# Fitting a minibinder to a VapC toxin

A patch of greasy side chains ringed by polar ones poses a double problem: a binder must shield the hydrophobic part from water without leaving the surrounding charges and hydrogen-bonding groups stranded. Here the patch belongs to a VapC family toxin from a type II toxin-antitoxin system of Imperialibacter. All structures and binding outcomes below come from computer prediction, not experiment.

Target sequence: MNGNDLFVDTNIVLYFLKGDPEVVEMIADKNLTISFVTELELLSFPGIDNESETAIRTLLENCRITSINKEIKDVTIAFRKNSRQKLPDSIIAASAFCHKLPLVTADRQFLAVDEVEVIFYEL

Starting binder, 64 residues: MEKFYYFKLWVLRRFVKKVAKANGINLSEGLKVARKYFKENPEEFSKYKYKILKKAFEIVEKLQ

Folding the sequences together gives this model.
């Protein structure tokens, strides 16, 4: 079901766009899923130039973008009760959990979320 | 290396996968079909929505 699908956080998307070799190799044959939080972060970066905005918008057209729903809200609340994660990060973790996808991240805070299968990347 | 080089190739790979699936062919044959379609339809690929994909095709043409 999800052998070719990866959930990625915002920084992994940025590393991919920059051409990080390890991220590129991991993602090359995968379908990408992101949270709406990542969409907001990517599109709200101040001072973004036209070329970068075109690349981001094209990436968003090629990703599955998860929205908020009751299940994700409930899991987000539970995750925050168990840790000091910032709200956007808890939504990302909860979304990956609810969609049963591994989460690719370079942020070690997610390793503490035992419920989520984390693919950790040291850059 | 040009900006967004690998991302452009990733976008092209996804387009080729769609072409291959639509035609019941493998990715290698899908790429041949996609390149032919790109060359035959310059007006379509001048549209803004294909800006990244067009650049990806241009990369592939240089690698021949």

The binder meets the target with its opening loop, helix 1 and helix 3. Every edit is to the binder, and each design is compared with its parent, the best design so far.

## The opening loop and helix 1

Q: What does Phe4Met/Phe7Leu do to the starting binder?

A: Predicted affinity falls. Loop residue Phe4 lies against target Leu17, Glu51, Ser52 and Ala55, while methionine reaches only Ala55. In helix 1, Leu7 keeps target Leu17, Ala55 and Leu59 but gives up Phe16 and Thr58. Thinner packing may explain the loss, though the edits cannot be separated.

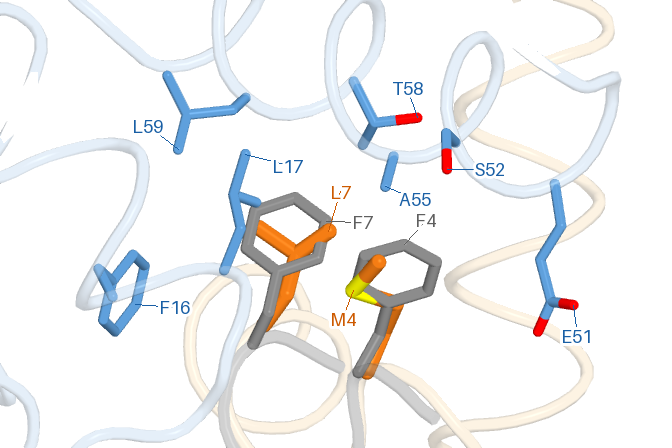
Phe4Met/Phe7Leu near target Leu17, Ala55 and Leu59, with old side chains gray, new ones orange and target residues blue. The close-ups each come from a single predicted structure, whose polar contacts are dashed; the text follows the consensus of the predictions, so the two can differ.

Q: How does Val11Phe/Arg13Lys, in helix 1, fare?

A: The predicted loss is large, and no reliable complex emerges. In the parent, Val11 touches target Thr58 and Arg13 forms a salt bridge with target Asp29. Lysine keeps the charge, so crowding by the new ring is a plausible but untested cause.

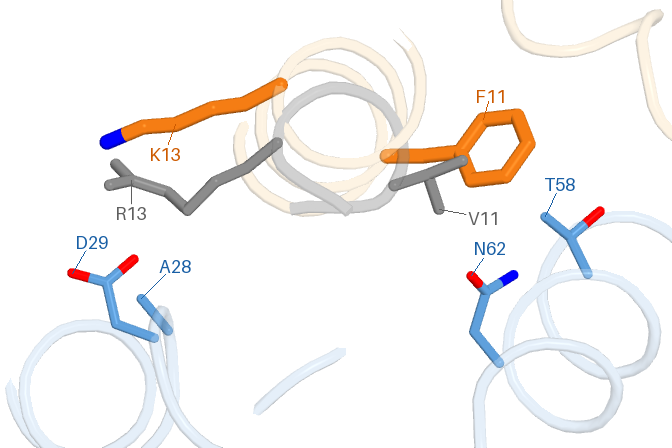
Val11Phe/Arg13Lys beside target Asp29, Thr58 and Asn62.

Q: What follows from Phe4Ala/Lys55Leu?

A: Predicted binding is sharply reduced, leaving the binder's placement uncertain. Binder Lys55, in helix 3, only grazes target Glu51, so suspicion falls on Ala4, whose methyl group cannot cover the surface a ring does.

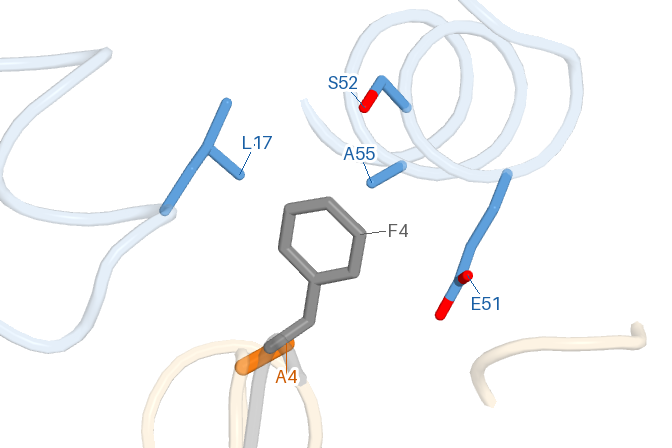
Phe4Ala with target Leu17, Glu51, Ser52 and Ala55.

Q: What about Tyr6Trp/Arg14Tyr in helix 1?

A: The pair is predicted to be very damaging and yields no dependable structure. Tyr6 rests on target Val24, and Arg14 hydrogen-bonds to target Asn31 and Asn62. A rigid ring may suit those amides poorly, or tryptophan may be too bulky.

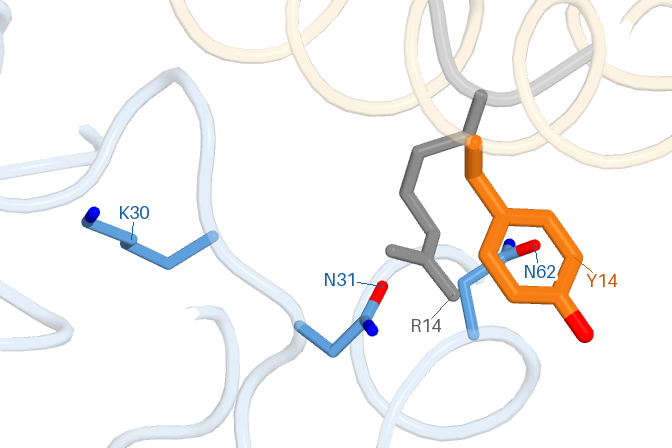
Arg14Tyr near target Lys30, Asn31 and Asn62.

Q: What is the effect of Phe7Asn/Tyr48Leu?

A: The predicted effect is strongly negative, with no trustworthy binding mode. Asparagine would bring an amide, costly to strip of water, among target Phe16, Leu17 and Leu59. In helix 3, leucine cannot reproduce the hydrogen bond from Tyr48 to target Thr54.

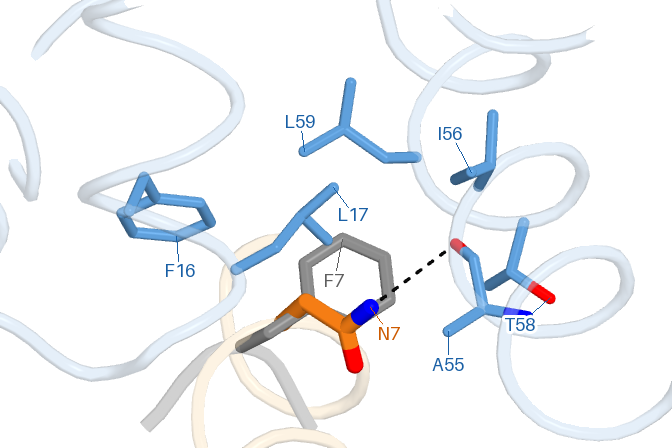
Phe7Asn among target Phe16, Leu17, Ala55 and Leu59.

Q: How does the loop respond to Lys3Leu/Phe4Tyr?

A: The result is a predicted loss. Tyr4 preserves the ring's packing and adds a hydrogen bond to target Ser52. Leu3 forfeits lysine's bonds to target Asp49 and Ser52 and merely brushes Glu51. Leucine may fit this acidic edge badly, though the new hydroxyl could also carry a cost.

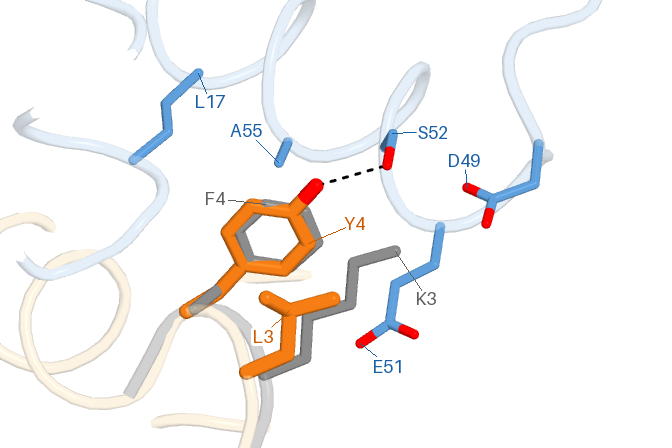
Lys3Leu/Phe4Tyr with target Leu17, Asp49, Glu51 and Ser52.

Q: What happens with Tyr6Arg/Val11Ile?

A: Predicted binding is essentially unchanged, so the parent stays. Arg6 still touches target Val24 and hydrogen-bonds to the target backbone at Gly19. Ile11 keeps target Thr58 and reaches Asn62. Both positions seem to have some latitude, but added contacts bring no clear benefit.

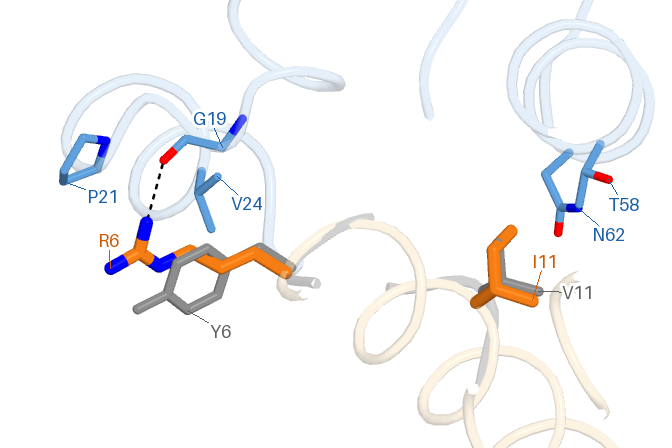
Tyr6Arg/Val11Ile near target Gly19, Val24, Thr58 and Asn62.

## Helix 3 and the surface around target Thr54

Q: What does Tyr48His/Lys51Val do in helix 3?

A: Predicted affinity rises, and this design becomes the parent. Val51 sits against target Thr54 as lysine did, while His48 loses tyrosine's hydrogen bond and scarcely meets that residue. The contacts do not explain the gain, although compact valine may be a less costly neighbor for threonine than a flexible, charged chain.

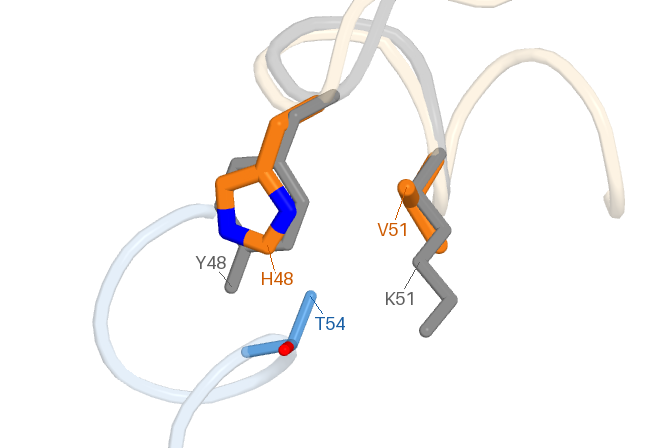
Tyr48His/Lys51Val beside target Thr54.

Q: How does Phe7Val/Val11Thr/Val51Thr compare with this parent?

A: Its predicted effect is negative. Val7 retains target Phe16 and Leu17 but no longer reaches Ala55, Thr58 or Leu59, suggesting it is too short to span the patch. Binder Thr11 and Thr51 still touch target Thr58 and Thr54, respectively, but make those contacts more polar.

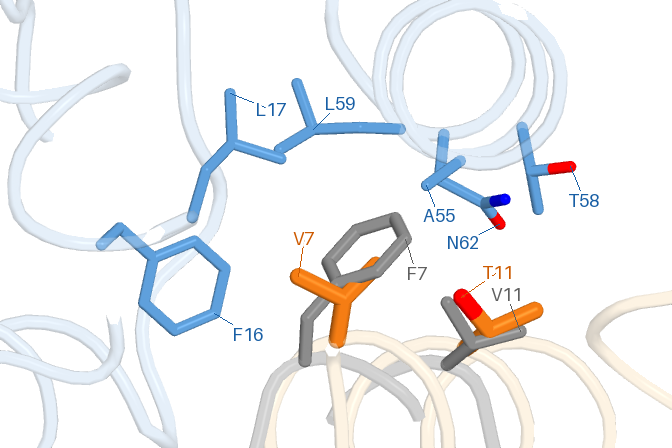
Phe7Val/Val11Thr with target Phe16, Leu17, Thr58 and Leu59.

## The hydrophobic patch and its polar rim

Q: What comes of Lys3Leu/Phe4Leu?

A: Predicted affinity falls steeply. Leu3 trades the salt bridge with target Asp49 for contact with target Lys18. Leu4 holds target Leu17 and Ala55 but loses Glu51 and Ser52. Hydrophobicity alone seems insufficient at position 4, where a ring's breadth may matter.

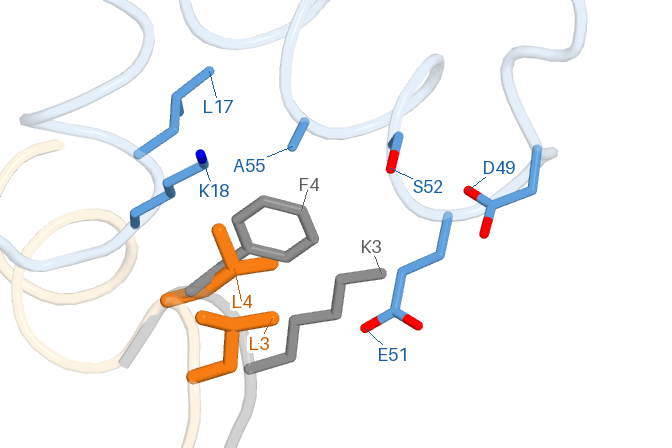
Lys3Leu/Phe4Leu near target Leu17, Lys18, Asp49 and Ala55.

Q: And Lys3Asp/Arg14Asn?

A: Predicted binding is reduced. Asp3 makes no lasting contact and may be repelled by target Asp49 and Glu51. The short Asn14 still hydrogen-bonds to target Asn62, but loses arginine's links to that residue's backbone and to Asn31.

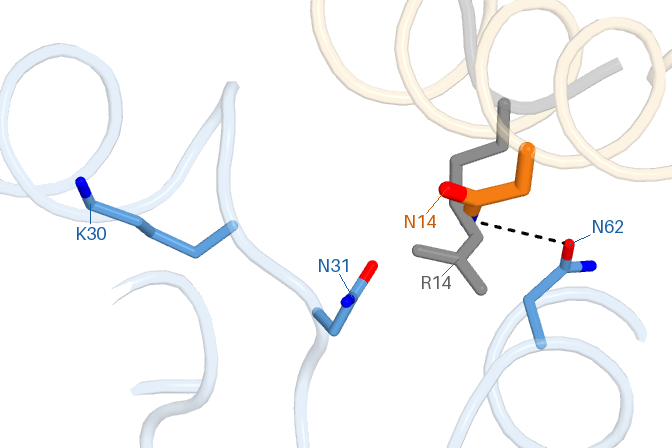
Arg14Asn with target Lys30, Asn31 and Asn62.

Q: What is the outcome of Lys3Arg/Phe7Arg?

A: There is a large predicted loss and no credible complex. Arg3 preserves the charge that pairs with target Asp49. Arg7 is the likelier cause, since it would bury a charge against target Phe16, Leu17 and Leu59.

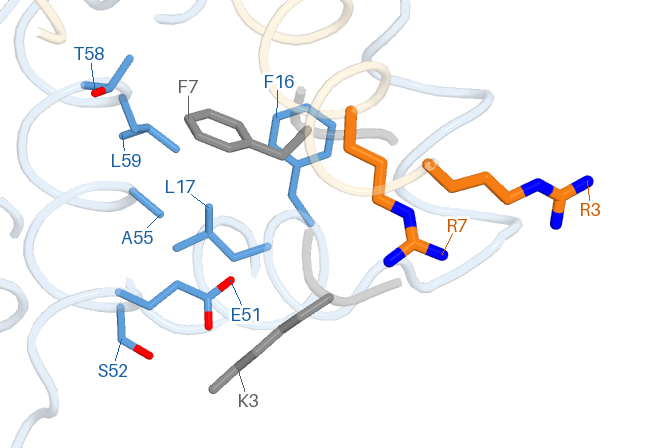
Lys3Arg/Phe7Arg laid onto the earlier design's pose, near target Phe16, Leu17, Glu51 and Leu59.

Q: How does Phe7Gln/Ile52Thr fare?

A: It is predicted to be severely damaging, and the docking is unreliable. Binder Ile52, in helix 3, lies on target Thr54, Ala55 and Thr58, next to the patch Phe7 covers. Both edits swap hydrocarbon for polar groups, probably weakening one continuous hydrophobic surface.

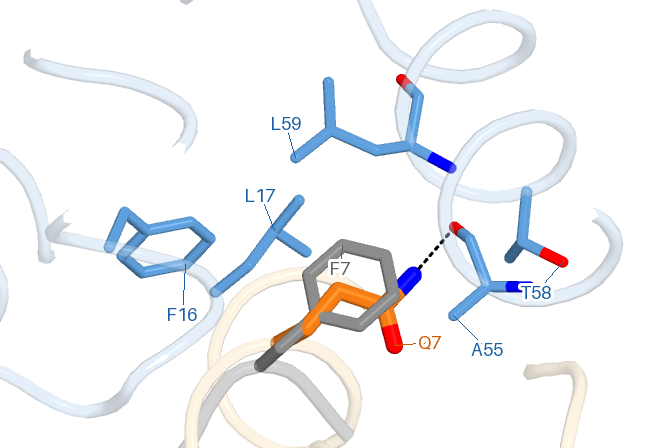
Phe7Gln among target Phe16, Leu17, Ala55 and Leu59.

Q: What does Phe4Asn/Arg14Tyr do?

A: Predicted binding drops greatly, without a well-defined complex. Asparagine is a small, polar substitute for the ring on target Leu17 and Ala55, and tyrosine again replaces arginine beside target Asn31 and Asn62. Either edit could be responsible.

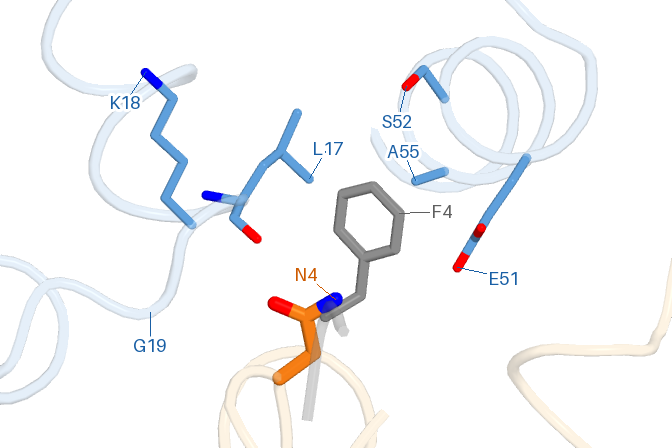
Phe4Asn near target Leu17, Glu51, Ser52 and Ala55.

Q: What results from Phe7Leu/Arg14Gln?

A: Predicted binding is improved, and both edits pass into the new parent. Leu7 covers target Leu17, Ala55 and Leu59, while Gln14 rests against target Asn62 without arginine's hydrogen bonds. Binder Trp10 gains contact with target Leu59 and a hydrogen bond to the Lys30 backbone, and binder Lys17 bonds to target Asn31. These neighbors may compensate, though Trp10 gained the same contacts with Lys3Asp/Arg14Asn. Leucine is evidently acceptable at position 7, which points toward Met4 in the first design's loss.

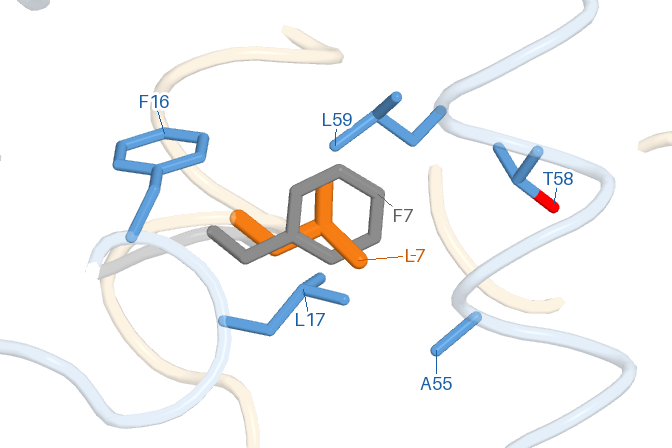
Phe7Leu with target Phe16, Leu17, Ala55 and Leu59.

## The edges of the interface

Q: What is the effect of Lys3Pro/Val16Ala/Lys49Ser?

A: The edits give a predicted gain and are carried forward. Pro3 packs against target Glu51, with which Lys3 forms a salt bridge in this parent, so a positive charge is dispensable here. Proline may also stiffen the loop. In helix 3, Ser49 hydrogen-bonds to target Glu61, where lysine had no stable partner. Position 16, in helix 1, has no steady contact before or after. New hydrogen bonds also join binder Gln14 to the target Lys30 backbone, binder Ser46 to target Glu61, and binder His48 to target Thr54. No single edit can take the credit.

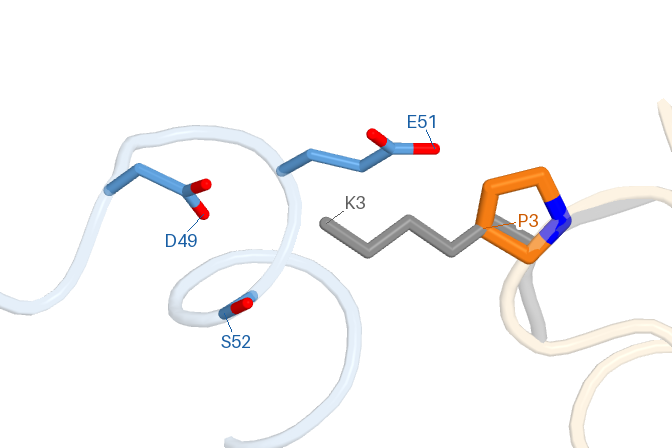
Lys3Pro near target Asp49, Glu51 and Ser52.

Q: What happens with Lys17Glu/His48Lys?

A: The predicted effect is strongly negative. In helix 1, Glu17 loses the hydrogen bond to target Asn31 and brings negative charge toward target Asp29. Lys48 still touches target Thr54 and Arg57 but loses the hydrogen bonds to Thr54 and Thr58, and sets a positive charge beside that arginine. Repulsion at either site could contribute.

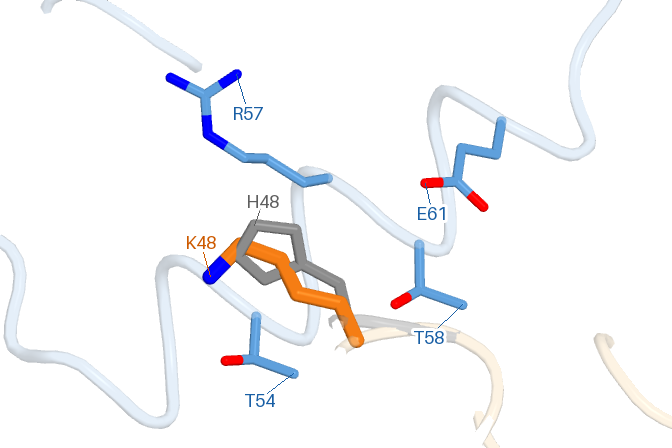
His48Lys with target Thr54, Arg57, Thr58 and Glu61.

## What this target wants

The best design combines Tyr48His/Lys51Val, Phe7Leu/Arg14Gln and Lys3Pro/Val16Ala/Lys49Ser. Its predicted binding is far better than the starting binder's, and its interface is modelled with confidence.

Final binder: MEPFYYLKLWVLRQFAKKVAKANGINLSEGLKVARKYFKENPEEFSKHSYVILKKAFEIVEKLQ

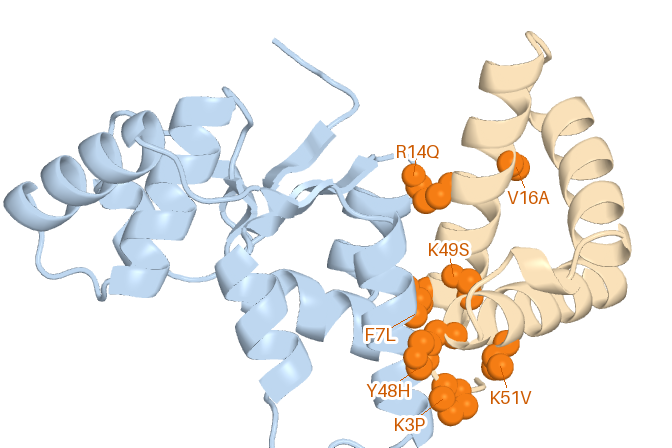
The final complex, with the target pale blue, the binder pale orange and side chains that differ from the start as orange spheres.

The predictions favor a hydrophobic center: phenylalanine at binder position 4 over target Leu17 and Ala55, and leucine or phenylalanine at 7 reaching Leu59. Binder Trp10, never edited, covers target Phe16, Ala28, Leu32 and Leu59. Modest aliphatic side chains at binder positions 11, 51 and 52 suit target Thr54 and Thr58.

Around that center, they favor binder Pro3 against target Glu51 and polar partners elsewhere: Arg13 for target Asp29, Gln14 for the target Lys30 backbone, Lys17 for target Asn31, His48 for target Thr54, and Ser46 and Ser49 for target Glu61.

They disfavor nonaromatic replacements at binder position 4, short, polar or charged ones at 7, aromatic rings at 11 or 14, and charges placed beside like charges on the target. Because the edits came in groups, each preference remains an inference.